Fitting a helical minibinder to an ASCH domain

How can one small protein cover a surface that is greasy in some places and charged in others? Hydrophobic side chains favor burial, while charged ones give up water reluctantly unless they find a partner. This site, on an ASCH domain-containing protein from Uabimicrobium amorphum, has both: exposed aromatic rings sit among glutamates and aspartates.

The target sequence: MENPMSELKGKNLEYWQHYCREKNVAEDTYVEAGMAGNSEITDGLLHLYLQGKKTAGSGLVQDYKQSGDPLPKIGNHWIILDAQQNPRCIVKTIAVEFHLFKDIPLRIAIAEGEGDSSLEYWRKGHRIFFSAFLADLGIDDLDEAEIVTEFFELVWK

The starting three-helix binder: SFFREFLEEFGLSDDDPAVRYFEETFEEMIEEIRATEDKKERRQLRRAAGAFFRHWFARFLRAAQ

All structures and changes in binding here were computed, and none was checked by experiment. A script chose the mutations and applied them to the parent sequence, meaning the best design up to that point.

The first mutant, F10M in helix 1, was predicted to boost binding. The binder's F10 had rested against target K124 and I128, whereas methionine made no lasting contact. Instead, binder F6, F3 and F2 picked up target K124, I128 and S131, respectively, so removing the ring may have let the helix settle differently. This became the parent sequence.

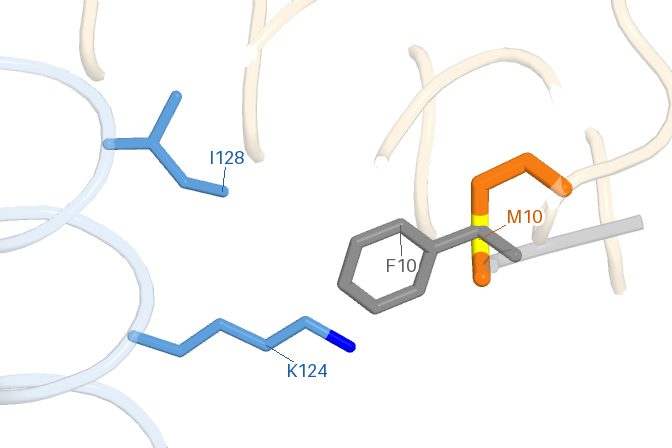
F10M beside target K124 and I128, with the old side chain in gray, the new one in orange and target residues in blue. Throughout, dashed lines are the polar contacts of just the one model drawn; the discussion ignores those that don't recur across predictions.

F52L+R59L, in helix 3, was less likely to bind, by the model. Leucine 52 kept target I41 but lost N38, and leucine 59 could not replace the arginine's salt bridge to target E40. The missing charge pair was a plausible cost, and the mutant was dropped.

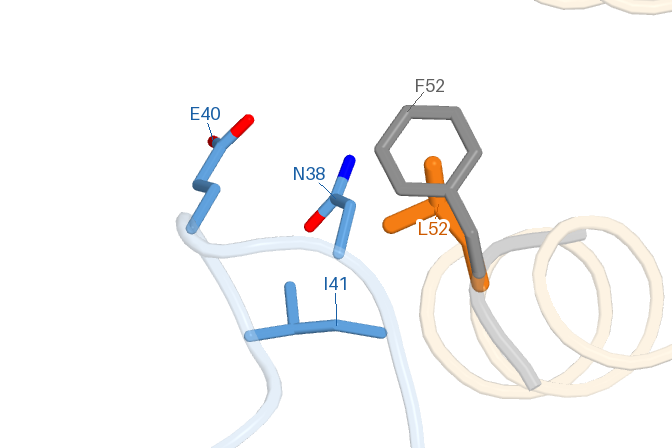
F52L with target N38, E40 and I41.

Y21N+R34K, in helix 2, was expected to be a weaker binder and was set aside. The short asparagine lost the tyrosine's hydrogen bond to target E40. Lysine preserved the positive charge at 34 but not the salt bridge to target D136. Both positions may depend on reach.

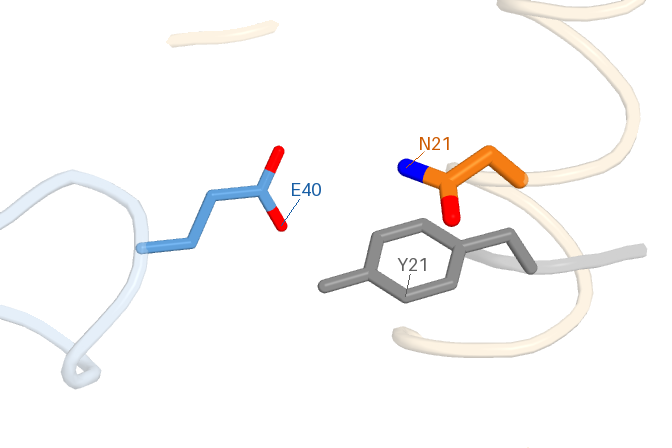
Y21N near target E40.

The helix 3 pair F53L+R54K was predicted to diminish binding. Leucine still touched target I128 and F129, and lysine still paired with target E114, while trading packing against target H126 for a hydrogen bond. The smaller side chains perhaps covered this patch less fully. The parent sequence stayed.

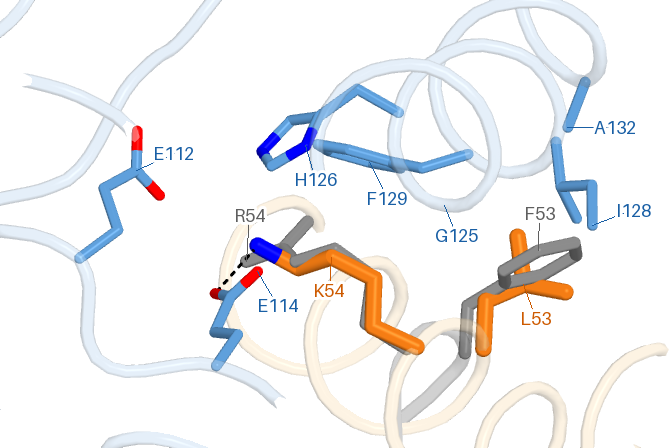
F53L+R54K among target E114, H126, I128 and F129.

With F6Y+R46Y, the model again found binding less likely, and neither mutation was kept. Tyrosine 6 retained the phenylalanine's contacts with target K124 and I128. In helix 3, tyrosine 46 reached target F133 but gave up salt bridges to target D63 and D69, probably a poor exchange beside two carboxylates.

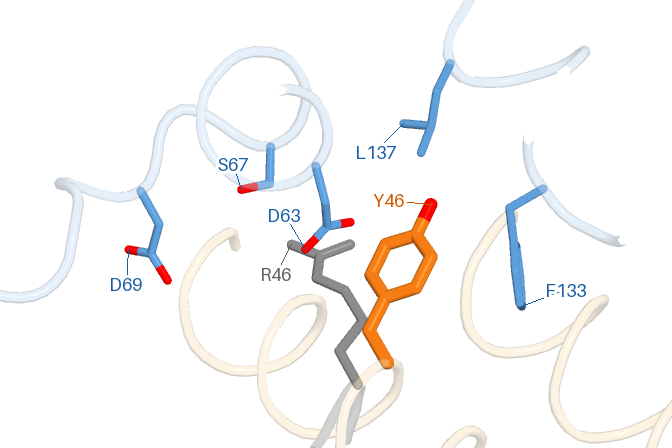
R46Y with target D63, D69 and F133.

K39P+G50K, in helix 3, was expected to be a stronger binder. Glycine 50 had only grazed target F129, but lysine lay against target H126 and F129 and hydrogen-bonded to H126 and the S58 backbone. Proline lost the old lysine's hydrogen bond to the target's G68 backbone, though prolines often suit the start of a helix. Filling the space at 50 looked helpful, but the two effects were not separated. Both entered the parent sequence.

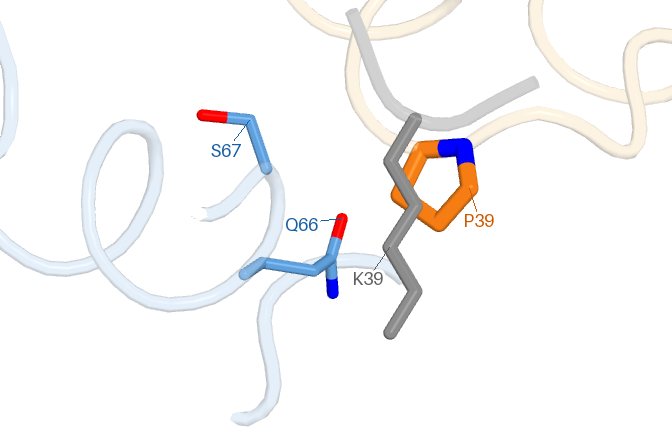
K39P near target Q66 and S67, with the old binder overlaid on the new pose.

R42G, early in helix 3, was predicted to diminish binding sharply and was discarded. The arginine had merely brushed target Q66, so the contacts did not explain so large an effect. Glycine's flexibility may have destabilized the helix.

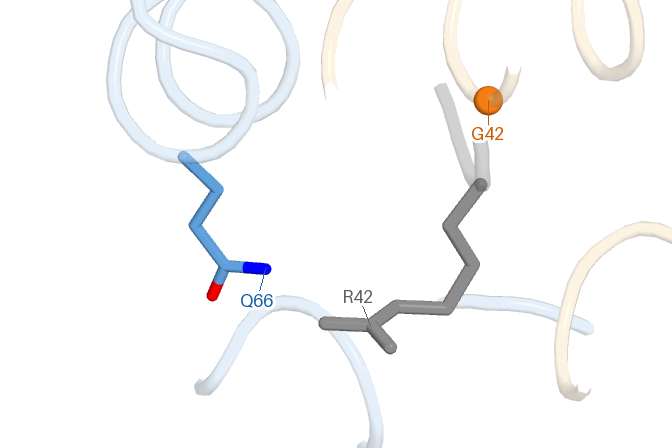
R42G beside target Q66.

I33V+K40M was far less likely to bind, by the model, and went no further. Valine, one carbon smaller than isoleucine, lost helix 2's contact from position 33 to target F133. Methionine 40 found target M5, Y30 and E32, but removed a positive charge near target D69. Either loss could have outweighed the new packing.

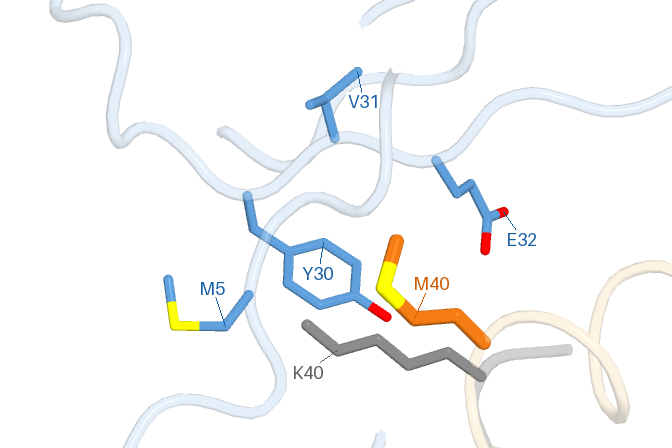
K40M with target M5, Y30 and E32, the old binder superimposed on the new pose.

F26Y, in helix 2, gave what was expected to be a much weaker binder, leaving the parent sequence in place. Both rings sat against target F129, so the contacts offered no clear cause. One possibility is that the added hydroxyl was buried without a hydrogen-bonding partner.

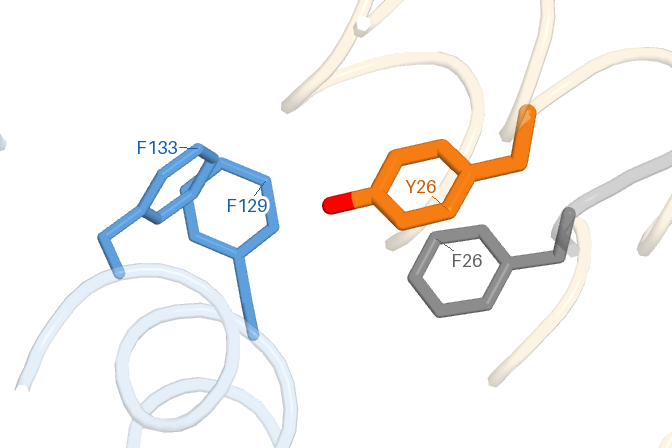
F26Y next to target F129 and F133.

For F6L+R43S, the prediction was greatly diminished binding. Leucine 6 held on to target I128 but lost K124. In helix 3, the binder's R43 had lain against target Y64 and formed a salt bridge with D69, while serine offered only a hydrogen bond to target E32. Trimming two separate parts of the interface probably cost too much, and the pair was dropped.

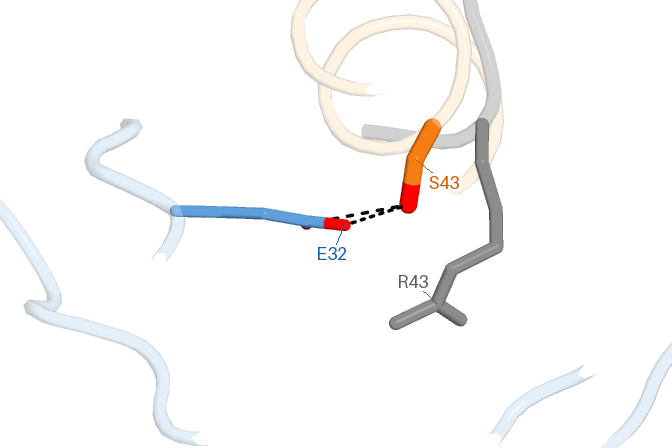
R43S near target E32, with the old binder laid over the new pose.

F52L on its own left predicted binding about the same and was not adopted. The phenylalanine now only skimmed target N38, E40 and I41, and leucine settled against I41. This pointed to R59L as the likelier problem in F52L+R59L, although the parent sequence had since changed.

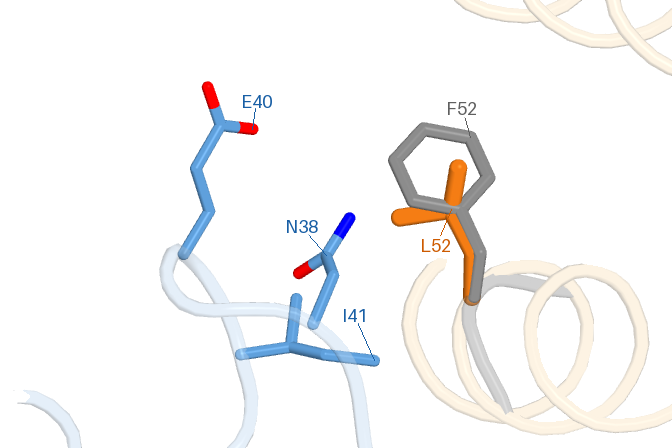
The single mutation F52L beside target N38, E40 and I41.

F53Y+R54K made binding less likely in the model and was also left behind. Tyrosine kept the ring's contacts with target G125, I128 and F129 and added a hydrogen bond to the G125 backbone. Lysine paired with target E112 and E114, but lost the arginine's contact with target L45 and its hydrogen bonds to the E112 and G113 backbone. Both R54K mutants also altered position 53, so the blame remained uncertain.

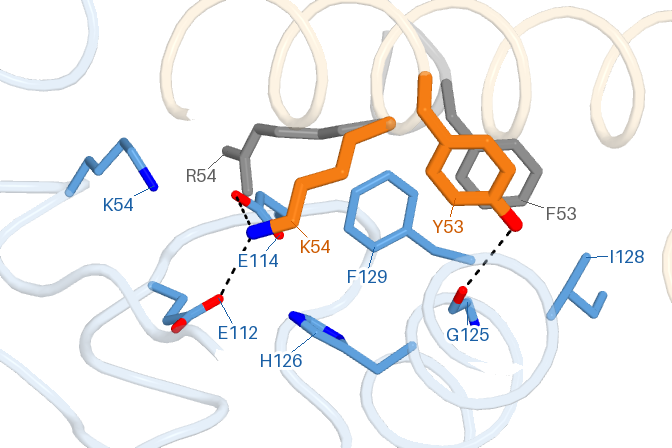
F53Y+R54K with target E112, E114, G125, I128 and F129.

R42K+R54F was predicted to boost binding. Lysine 42 stayed at the fringe, just touching target S67, and presumably supported the helix better than glycine had. Phenylalanine 54 gave up the salt bridge to target E114 and nestled among target E114, Y121, G125 and H126. It also removed a positive charge from beside the target's own K54. Broader packing and less repulsion could explain the gain, though R54F was never tried alone. Both mutations joined the parent sequence.

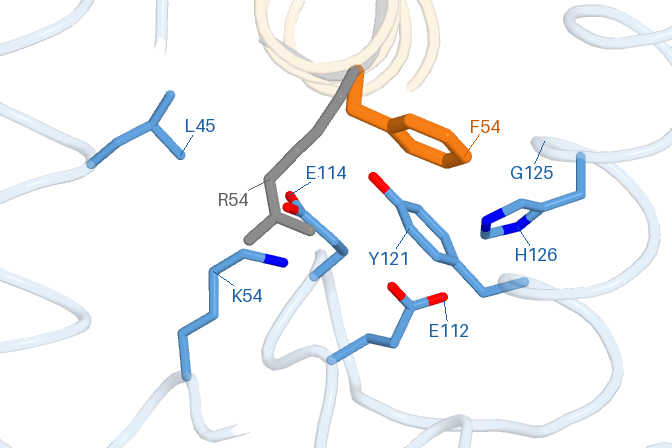
R54F among target K54, E114, Y121, G125 and H126.

S13D+L61V was expected to bind about as well as the parent sequence, which was retained. Loop position 13 had no persistent target contact with either side chain. Valine 61, late in helix 3, lost the leucine's contact with target Y121, suggesting that this contact contributed little.

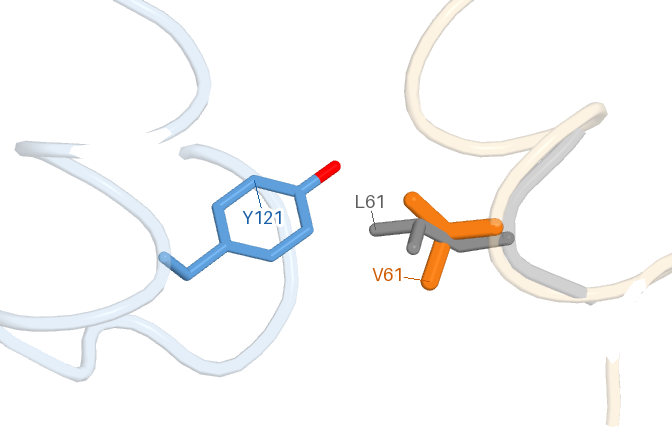
L61V near target Y121.

P39Y was predicted to diminish binding and was rejected. Proline had by now tucked against target S67, G68 and D69, whereas tyrosine met target Q66 and S67. Distant contacts shifted too, with binder F3 leaving target I128 and binder M29 leaving target N38. The bulky ring may have nudged the whole binder.

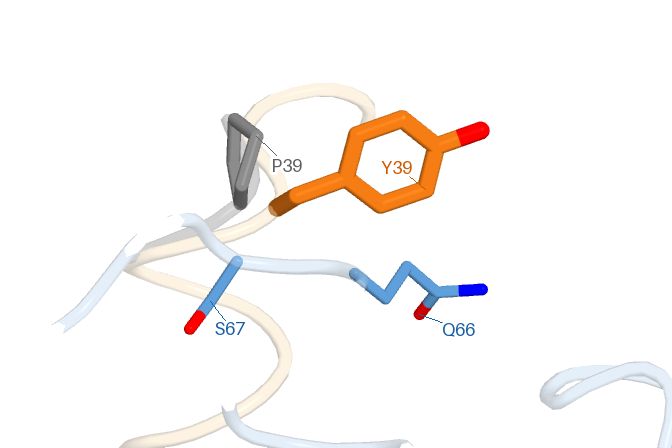
P39Y beside target Q66 and S67, with the old binder overlaid on the new pose.

R47Q+A48E, midway along helix 3, was expected to be a weaker binder and was not kept. Glutamine lost the arginine's contacts with target A36 and W78, and glutamate hardly met target G37, where alanine had fitted closely. Making the binder more negative may also have hurt at this acidic site.

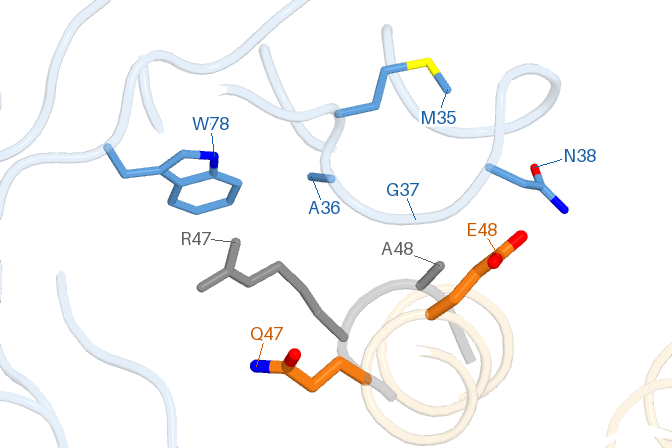
R47Q+A48E with target A36, G37 and W78.

The best design overall was F10M+K39P+R42K+G50K+R54F, predicted to be a far stronger binder than the start, with a confidently modelled interface.

Its sequence: SFFREFLEEMGLSDDDPAVRYFEETFEEMIEEIRATEDPKEKRQLRRAAKAFFFHWFARFLRAAQ

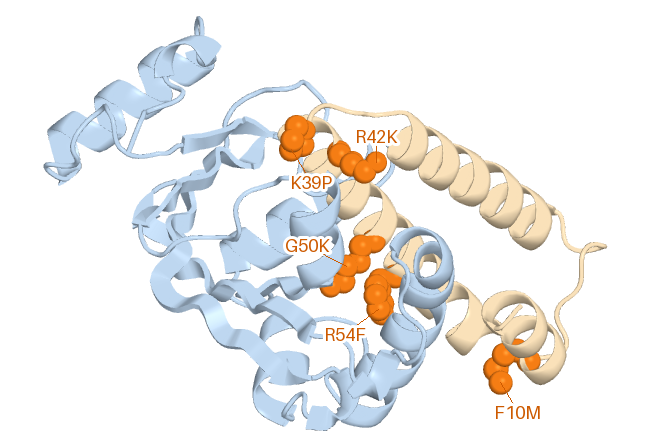
The final complex, with the target in pale blue, the binder in pale orange and the mutated side chains as orange spheres.

The predictions favor a hydrophobic face against the target helix running from Y121 to F133. On the binder, that means phenylalanines at 6, 26, 53 and 54 and isoleucine at 33, alongside the unmutated I30 and F57. They also favor a lysine at binder position 50, long enough to lie along target H126 and F129 and reach target S58 and E112.

Around that face, the model prefers long polar side chains facing the acids: binder Y21 to target E40, binder R34 to target D136, and binder R43 and R46 to target D69 and D63. Binder R47 against target W78, a small residue at 48 and a compact proline at 39 complete the fit, while positions 52 and 61 appear more tolerant. The clearest things to avoid are glycine at 42 and tyrosine at 26 or 39, each of which lowered predicted binding by itself. The paired mutations also argue against shortening or neutralizing the arginines that face the acidic rim, while beside target K54 an uncharged ring appears to suit better than a positive charge.